# Antibody mutations at a sheet surface of a fish galectin

The surface covered by this antibody Fv is a stretch of β-strands and adjoining loops, where tyrosines and methionines lie among asparagines and charged side chains. It belongs to a galectin from the spiny-rayed fishes (Acanthomorphata).

Target sequence: MKVKDMTFKEGQEFKVRIKPDGDCNSFAINIGHDSENIAMHFNPRFDSNAIVCNHLSGGSWGDEQREGFLPFTRGEECKFYINFNNEQFYIKLPDGSMMNFPNRLGDVKYKYFDVSGDARIVGIKIK

Starting design: VH: QVQLQESGPGLVKPSQTLSLTCSFSGFSISTRGIAGGWIRQPSGKGLEWLAYIKSSGKKRYNPSLKSRLTISKDTSKNQVSLKITSVTAADTAVYFCARVVFDTLQYWGQGTLVTVSS VL: DIQMTQSTSSLSASVGDRVTITCRASQRIGFVFAWYQQKPGKAVKLLIYYADILQSGVPSRFSGSGSGTDYTLTISSLQQEDFATYFCQQSQKLPRTFGQGTKLEIK

The predicted pose of the binder on its target:
């Protein structure tokens, strides 16, 4: 799923409501400028019990950041929150735990969003 | 268990350099995602952020004090240090060190009073 | 710099009262926002981080809420040990800035 014509600016909160499929292997949320320039690729992986984050610049992936926890449950709707500034993305995970990821593109607004993998988007809200 | 201990001079004369050290135990200051920070509180006043240093060595300073501040770390001693040059009476405060995780001051030391007086 | 303003510098309440302390940011911030408790002669204690997440070991009578510019710390039933000064802090943008503090006094 691709979402265009929404703008995410620093200081705003990006809320995601999502339901991983009952047999979900992984899903990803992408925030950036376009399909080749992703500031944050947020990729929960059930098959490896991890969250993997990266950025894409000019079609090339950077270095992965891997977290060894996965506070998502197959088949269960959950919500999580993302916010950022020019240095960092901050993520509030469904269980209330925290993580962050560097804003490697360094911009203060992003207009491109997509969701891929074995999950259904219940809702996306920027406020 | 996580513990933080400030060490400082107590009394400093005007124009001198104030040096503070924070010793951490129960974790390593080299751990990814952790920073050491310094905050101060003048008597009867609010809190003022001074500086932090990330495990990577990246430093950030309060811009109003940047020209007088130096933060450093010694990973072999598990310590973070702060220097403030050219002190005046306005630098009299309780100085706290803190463990910073996810840009939050997770654990604070007890604080050490530094008085700048002739 | 983002200025953090707490609506009052002092507040009086009785044991058992519901107490609300508010903090306003001079511009929109996200959820990188915390509440701290300071008692005289003691280390400052983190209560709430990410606006509404309770720090481990903090009693459940404490809660946080808010987004954008307006944030609230609530103590659902005030206890004797809650006499303290409470500070908010934003970390959304550098420099990190604190509210001026609210001293909670027990009647």
């Amino acid at each position: 799923m691709k979402v265009k014509d929404m703008t995410f600016k620093e200081g705003q909160e990006f809320k995601v409501r999502i339901k991983p499929d009952g047999d979900c292997n992984s899903f990803a949320i992408n925030i950036g400028h376009d399909s080749e320039n992703i500031a944050m690729h947020f990729n929960p992986r059930f098959d490896s019990n991890a969250i993997v984050c990266n950025h894409l610049s000019g079609g090339s992936w950077g270095d992965e950041q891997r977290e060894g926890f996965l506070p998502f449950t197959r088949g269960e709707e959950c919500k999580f929150y993302i916010n950022f500034n020019n240095e960092q993305f901050y993520i509030k995970l469904p269980d209330g735990s925290m993580m962050n990821f560097p804003n490697r593109l360094g911009d203060v607004k992003y207009k491109y969003f997509d969701v891929s993998g074995d999950a259904r988007i219940v809702g996306i809200k920027i406020k | 268990q996580v513990q933080l201990q400030e060490s400082g001079p107590g009394l400093v004369k005007p124009s001198q350099t104030l040096s503070l050290t924070c010793s951490f135990s129960g974790f390593s200051i080299s751990t990814r995602g952790i920073a050491g920070g310094w905050i101060r509180q003048p008597s009867g006043k609010g809190l003022e952020w001074l500086a932090y240093i990330k495990s990577s060595g990246k430093k950030r300073y309060n811009p109003s004090l940047k020209s007088r501040l130096t933060i450093s770390k010694d990973t072999s001693k598990n310590q973070v240090s702060l220097k403030i040059t050219s002190v005046t009476a306005a630098d009299t405060a309780v100085y706290f060190c803190a463990r910073v995780v996810f840009d939050t001051l997770q654990y604070w030391g007890q604080g050490t009073l530094v008085t700048v007086s002739s | 710099d983002i200025q953090m303003t707490q609506s009052t510098s002092s507040l009086s309440a009785s044991v058992g009262d519901r107490v609300t302390i508010t903090c306003r940011a001079s511009q929109r911030i996200g959820f990188v926002f915390a509440w701290y408790q300071q008692k005289p002669g003691k280390a400052v204690k983190l209560l709430i981080y990410y606006a509404d997440i309770l720090q481990s070991g903090v009693p459940s009578r404490f809660s946080g809420s808010g987004s954008g510019t307006d944030y609230t710390l609530t103590i659902s039933s005030l206890q004797q040990e809650d006499f303290a000064t409470y500070f908010c802090q934003q970390s959304q943008k550098l420099p990190r800035t604190f509210g001026q503090g609210t001293k909670l006094e027990i009647k």

All structures and outcomes here are computed predictions, untested by experiment. Numbering is sequential along each chain and follows no antibody scheme. Binder residues carry the label VH or VL, and unlabelled residues belong to the target.

In the starting design, VL Phe31 lies against Glu13, Tyr81, Ile82, Asn83, Tyr90 and Lys92. Nearby, VL Gln92 hydrogen-bonds along the strand from Asn83 to Asn85, while VH Phe102 covers Met98, Met99 and Asn100.

## VL arginine 96 to tryptophan

In the VL arginine 96 to tryptophan variant, the binder's predicted hold on the target is stronger than at the start. Neither side chain at this CDR-L3 position keeps a contact with the target, although VH Lys58 gains a salt bridge to Glu87. The position usually faces VH, so tryptophan may help seat the two domains together. The mutation is carried forward.

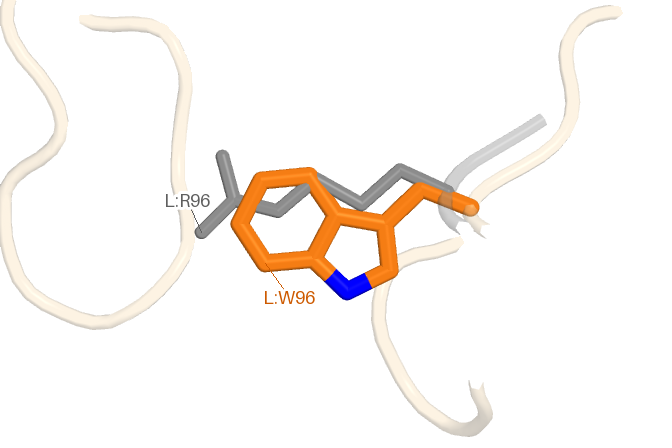
VL arginine 96 to tryptophan, with the old side chain gray and the new one orange; target residues, blue in close-ups, are too distant to appear here. The close-ups each come from a single predicted structure, whose polar contacts are dashed; some don't hold up in repeat predictions, and the text doesn't count them.

## VL phenylalanine 33 to alanine

If the binder takes on VL phenylalanine 33 to alanine, its engagement with the target is predicted to be enhanced. This CDR-L1 residue has no lasting target contact in either form, but VL Ile53 now touches Met98. Position 33 typically points into its own domain, where removing a bulky ring may relieve crowding. This candidate, with both mutations, becomes the best design so far.

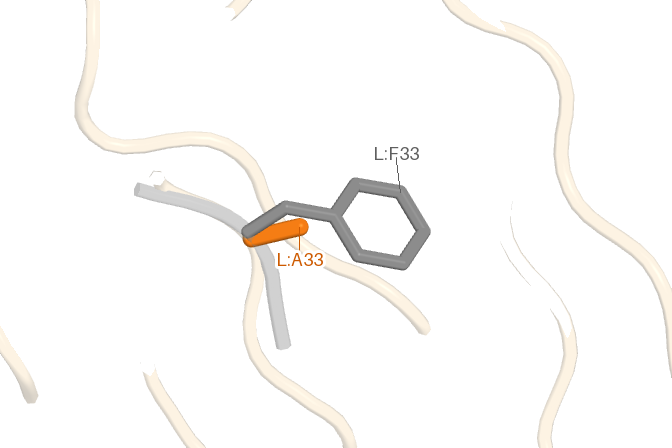
VL phenylalanine 33 to alanine, with no target residue near enough to draw.

## VL arginine 28 to tyrosine and VL phenylalanine 31 to asparagine

If VL arginine 28 to tyrosine and VL phenylalanine 31 to asparagine are introduced, binding is expected to weaken greatly. In the best design so far, the arginine rests on Gly11 and the phenylalanine spans the patch around Tyr81 and Tyr90. The candidate cannot be placed reliably on the target. Loss of the ring at VL 31 is a plausible cause, but either mutation could be responsible, and neither is kept.

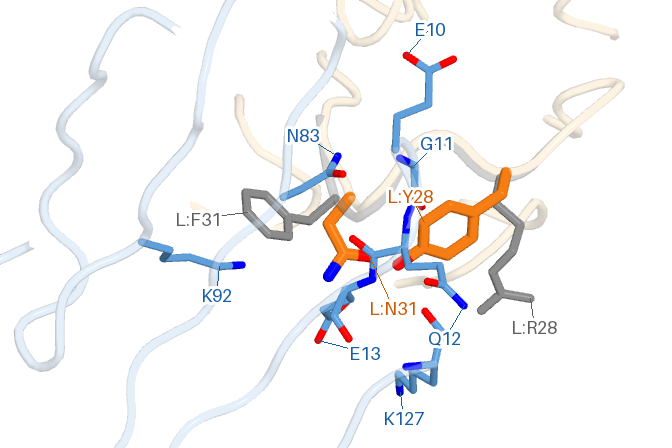
VL arginine 28 to tyrosine and VL phenylalanine 31 to asparagine, overlaid on the earlier pose near Gly11, Glu13, Asn83 and Lys127.

## VL phenylalanine 31 to histidine and VL tyrosine 49 to glutamate

Combining VL phenylalanine 31 to histidine with VL tyrosine 49 to glutamate is expected to weaken binding severely. No dependable arrangement of the complex emerges. Histidine offers the Tyr81 patch a smaller, more polar ring, and glutamate puts a charge where the framework tyrosine lay against Met98. Both may sacrifice nonpolar packing, and the pair is dropped.

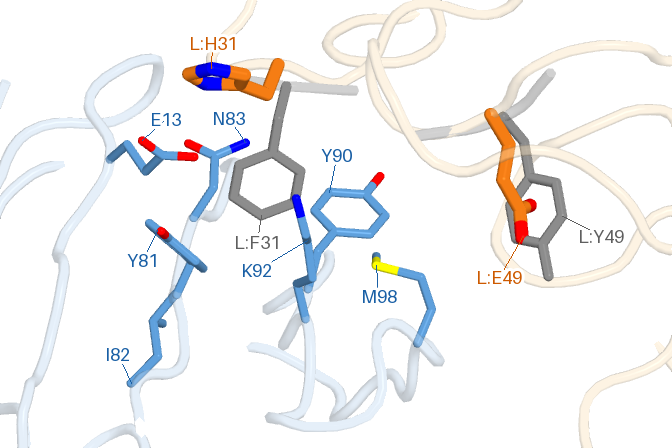
VL phenylalanine 31 to histidine and VL tyrosine 49 to glutamate, with Tyr81, Tyr90, Lys92 and Met98.

## VL isoleucine 29 to glutamine and VL tyrosine 50 to aspartate

VL isoleucine 29 to glutamine with VL tyrosine 50 to aspartate: a far worse predicted binder. Beforehand, the VL Ile29 backbone hydrogen-bonds to Asn83, while VL Tyr50 covers Tyr90 and Met98, bonds to Asn100 and holds Lys92 through its backbone. Aspartate is probably too short and polar to replace that ring, but the candidate's placement is uncertain and the two effects cannot be separated. Both mutations are set aside.

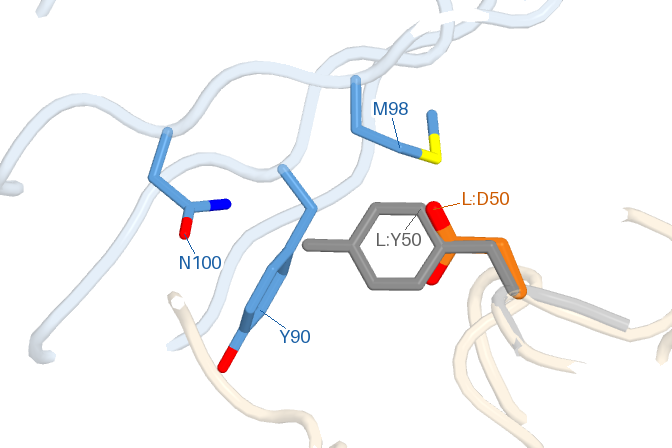
VL tyrosine 50 to aspartate, overlaid on the earlier pose beside Tyr90, Met98 and Asn100.

## VL phenylalanine 31 to lysine

In the VL phenylalanine 31 to lysine variant, the modelled hold on the target is much weaker. Lysine forms a salt bridge with Glu13 but leaves the rest of the patch uncovered, and the VL Tyr50 backbone loses its bond to Lys92. An ion pair apparently cannot repay the loss of broad aromatic packing, so the mutation is rejected.

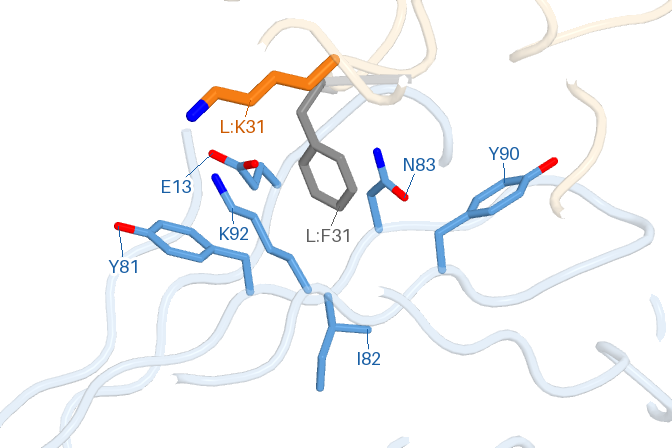
VL phenylalanine 31 to lysine, with Glu13, Tyr81, Ile82, Asn83, Tyr90 and Lys92.

## VH phenylalanine 102 to methionine and VL phenylalanine 31 to tyrosine

If the binder takes on VH phenylalanine 102 to methionine and VL phenylalanine 31 to tyrosine, its predicted engagement is enhanced. In CDR-H3, methionine covers Met98, Met99 and Asn100 as phenylalanine did. VL Tyr31 keeps a ring against Glu13, Tyr81, Asn83 and Lys92, and its hydroxyl finds hydrogen-bond partners in the backbone of Tyr81, Ile82, Asn83 and Tyr90. The VL Gly68 backbone gains a bond to Glu13, while VL Ile53 parts from Lys92.

Anchoring by the hydroxyl is an attractive explanation, although neither mutation is tested alone. Both join the best design so far.

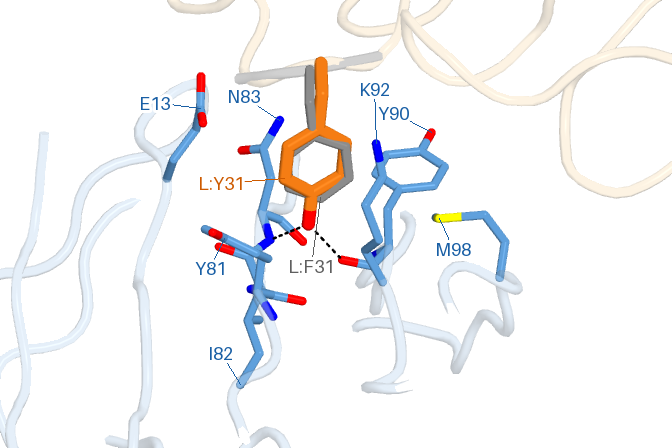
VL phenylalanine 31 to tyrosine, among Glu13, Tyr81, Ile82, Asn83, Tyr90 and Lys92.

## VL glutamine 92 to phenylalanine

If VL glutamine 92 to phenylalanine is introduced, binding is predicted to weaken sharply. The glutamine side chain hydrogen-bonds to Asn83 and the Phe84 backbone. Phenylalanine lies against Glu10, Gly11, Phe84 and Asn85 but retains only the main-chain bond to Asn85. VL Lys93 gains a salt bridge to Glu10, yet the links from VH Lys58 to Glu87, VL Tyr31 to Ile82 and VL Gly68 to Glu13 disappear. Extra packing seems a poor exchange for matched polar groups, and glutamine stays.

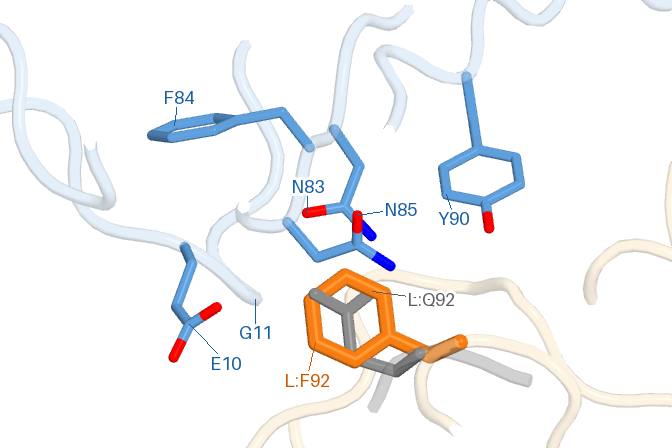
VL glutamine 92 to phenylalanine, with Glu10, Gly11, Asn83, Phe84 and Asn85.

## VL tyrosine 31 to leucine

Changing VL tyrosine 31 to leucine is expected to weaken binding. Leucine touches only Glu13 and Tyr81, and its side chain cannot hydrogen-bond to the target's backbone. Neighbouring contacts shift, including a new salt bridge from VL Arg28 to Glu13, without making up the difference. Hydrophobicity alone appears insufficient here, and tyrosine is retained.

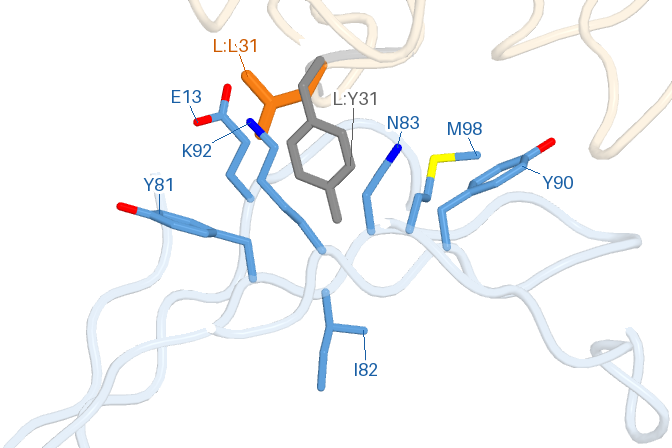
VL tyrosine 31 to leucine, with Glu13, Tyr81, Asn83, Tyr90 and Lys92.

## VL serine 91 to leucine

VL serine 91 to leucine: a worse binder by prediction. The serine's backbone hydrogen-bonds to Tyr90, whereas leucine only grazes Asn85 and Tyr90. The bonds from VL Tyr31 to Ile82 and VL Gly68 to Glu13 also vanish, suggesting that added bulk nudges VL out of position. Serine remains.

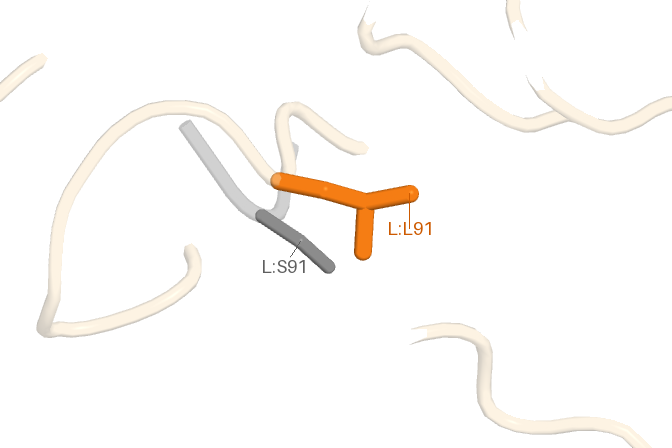
VL serine 91 to leucine, with no target residue within drawing distance.

## VH lysine 54 to histidine

In the VH lysine 54 to histidine variant, the computed hold on the target is essentially unchanged. This CDR-H2 lysine merely brushes Gln88, and histidine makes no persistent contact, so there seems little to lose or gain. The best design so far keeps lysine.

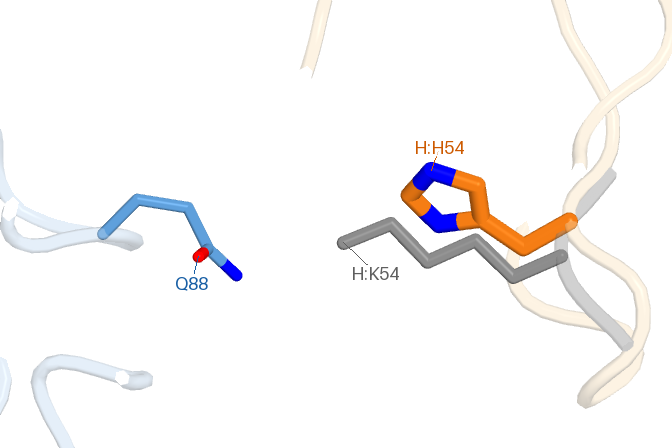
VH lysine 54 to histidine, beside Gln88.

## VH aspartate 103 to tryptophan and VL arginine 28 to tyrosine

If the binder takes on VH aspartate 103 to tryptophan and VL arginine 28 to tyrosine, its engagement is expected to be badly impaired. In the best design so far, the aspartate touches and hydrogen-bonds to Tyr90, and the arginine bonds to the Lys127 backbone. The candidate has no trustworthy bound position. Tryptophan may crowd Tyr90, but VL Tyr28 also features in an earlier poor candidate and could share the blame. Neither is adopted.

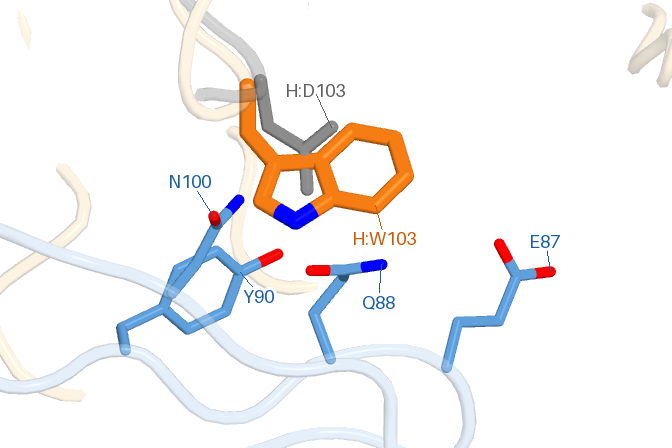
VH aspartate 103 to tryptophan, overlaid on the earlier pose near Glu87, Gln88, Tyr90 and Asn100.

## VL arginine 28 to aspartate

If VL arginine 28 to aspartate is introduced, predicted binding falls steeply. The arginine reaches the backbone of Lys127, at the end of the target chain, while the aspartate candidate yields no reliable complex to inspect. A short acidic side chain probably cannot span that gap, and may be repelled by a region bearing Glu10 and Glu13. Arginine stays.

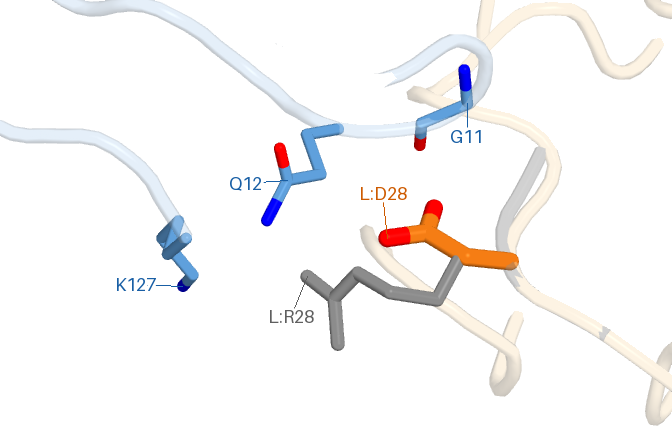
VL arginine 28 to aspartate, overlaid on the earlier pose with Gly11, Gln12 and Lys127.

## VL arginine 28 to threonine and VL tyrosine 31 to leucine

Pairing VL arginine 28 to threonine with VL tyrosine 31 to leucine is expected to weaken binding greatly. Threonine bonds to the backbone of Gly11 in place of Lys127, leucine again reaches only Glu13 and Tyr81, and VL Tyr50 loses its backbone bond to Lys92. Because leucine alone costs less, replacing the arginine appears to add to the damage. The pair is discarded.

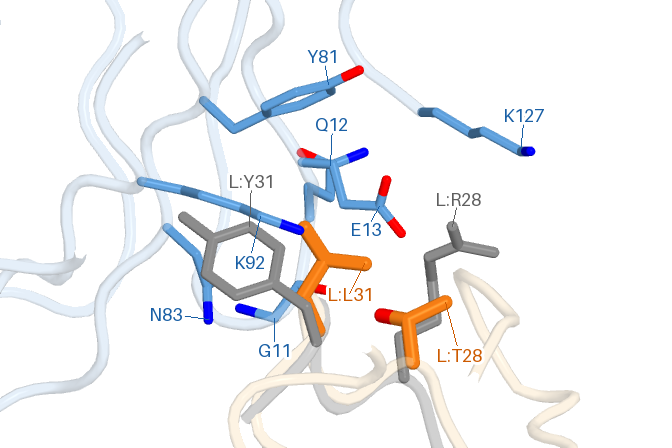
VL arginine 28 to threonine and VL tyrosine 31 to leucine, with Gly11, Glu13, Tyr81 and Lys127.

## VH arginine 32 to serine and VL glutamine 92 to leucine

VH arginine 32 to serine with VL glutamine 92 to leucine: a much worse modelled binder. Serine gives up only a glancing contact between CDR-H1 and Gln65. Leucine still meets Asn85 but forfeits the bonds to Asn83 and Phe84, and VL Tyr31 loses its bond to Ile82. The resemblance to the VL Phe92 candidate points to the missing amide, though the VH mutation may contribute. Neither is carried forward.

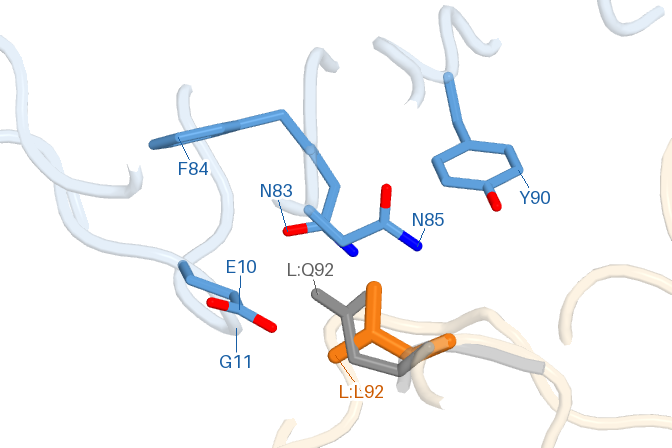
VL glutamine 92 to leucine, with Gly11, Asn83, Phe84 and Asn85.

## VL valine 32 to leucine

In the VL valine 32 to leucine variant, the predicted hold on the target is weaker. Both side chains rest on Tyr90, but with leucine the bonds from VL Tyr31 to Ile82 and VL Gly68 to Glu13 are lost. The longer side chain may prop CDR-L1 away from the sheet, and valine is kept.

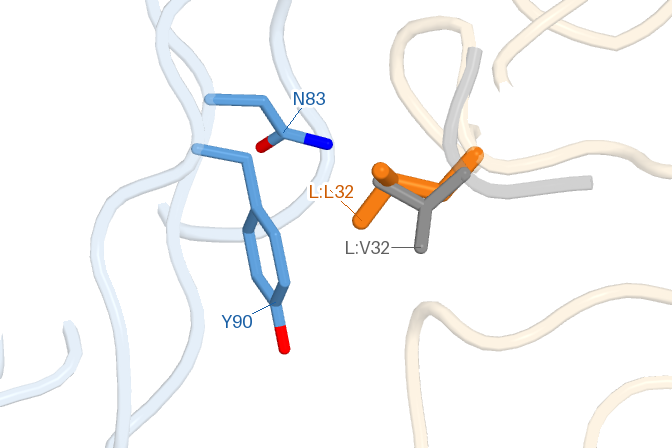
VL valine 32 to leucine, beside Asn83 and Tyr90.

## VL isoleucine 29 to threonine

If the binder takes on VL isoleucine 29 to threonine, its engagement is predicted to be impaired. The backbone bond to Asn83 gives way to faint contact with Gly11 and Asn83. Bonds from VL Gly30 to Asn83, VL Tyr31 to Ile82 and VL Gly68 to Glu13 go too. Isoleucine probably braces the loop from within, and it is retained.

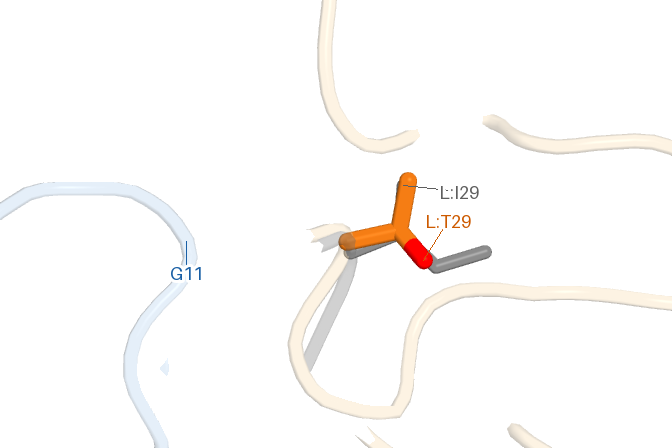
VL isoleucine 29 to threonine, beside Gly11.

## The resulting design and the target's preferences

The best design overall combines VL arginine 96 to tryptophan, VL phenylalanine 33 to alanine, VL phenylalanine 31 to tyrosine and VH phenylalanine 102 to methionine. It is predicted to bind far better than the start, with a confidently modelled interface.

Final design: VH: QVQLQESGPGLVKPSQTLSLTCSFSGFSISTRGIAGGWIRQPSGKGLEWLAYIKSSGKKRYNPSLKSRLTISKDTSKNQVSLKITSVTAADTAVYFCARVVMDTLQYWGQGTLVTVSS VL: DIQMTQSTSSLSASVGDRVTITCRASQRIGYVAAWYQQKPGKAVKLLIYYADILQSGVPSRFSGSGSGTDYTLTISSLQQEDFATYFCQQSQKLPWTFGQGTKLEIK

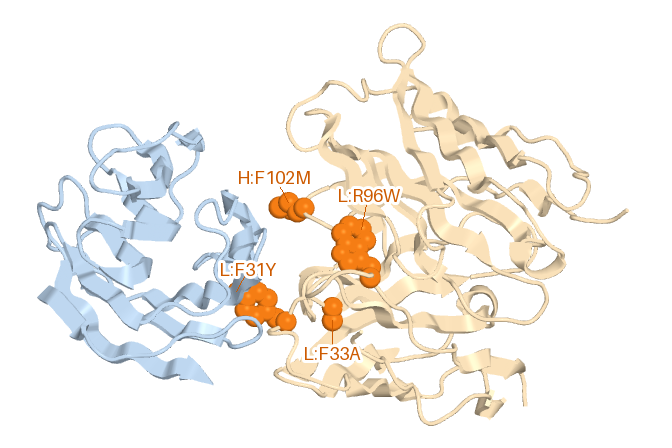
The whole final complex, with the target pale blue, the binder pale orange and side chains that differ from the start as orange spheres.

The predictions favor an interface carried largely by VL, with tyrosine at VL 31 to combine ring packing with bonds to the target's backbone, glutamine at VL 92 to pair with Asn83 and Phe84, and arginine at VL 28 to reach Lys127. VL Tyr50, VH Met102 and VH Asp103 cover the region of Tyr90 and Met98, though their separate contributions are unresolved. Salt bridges join VL Asp52 to Lys92, and VH Lys58 and VH Arg60 to Glu87.

Behind these contacts, the models prefer VL Ile29, VL Ala33 and VL Trp96, probably as structural support. They disfavor lysine or leucine at VL 31, nonpolar replacements at VL 92, an acid at VL 28 and added bulk at VL 32 or VL 91. On this surface, a new salt bridge or extra packing is not predicted to compensate for disturbing the hydrogen bonds along the strand from Tyr81 to Asn85.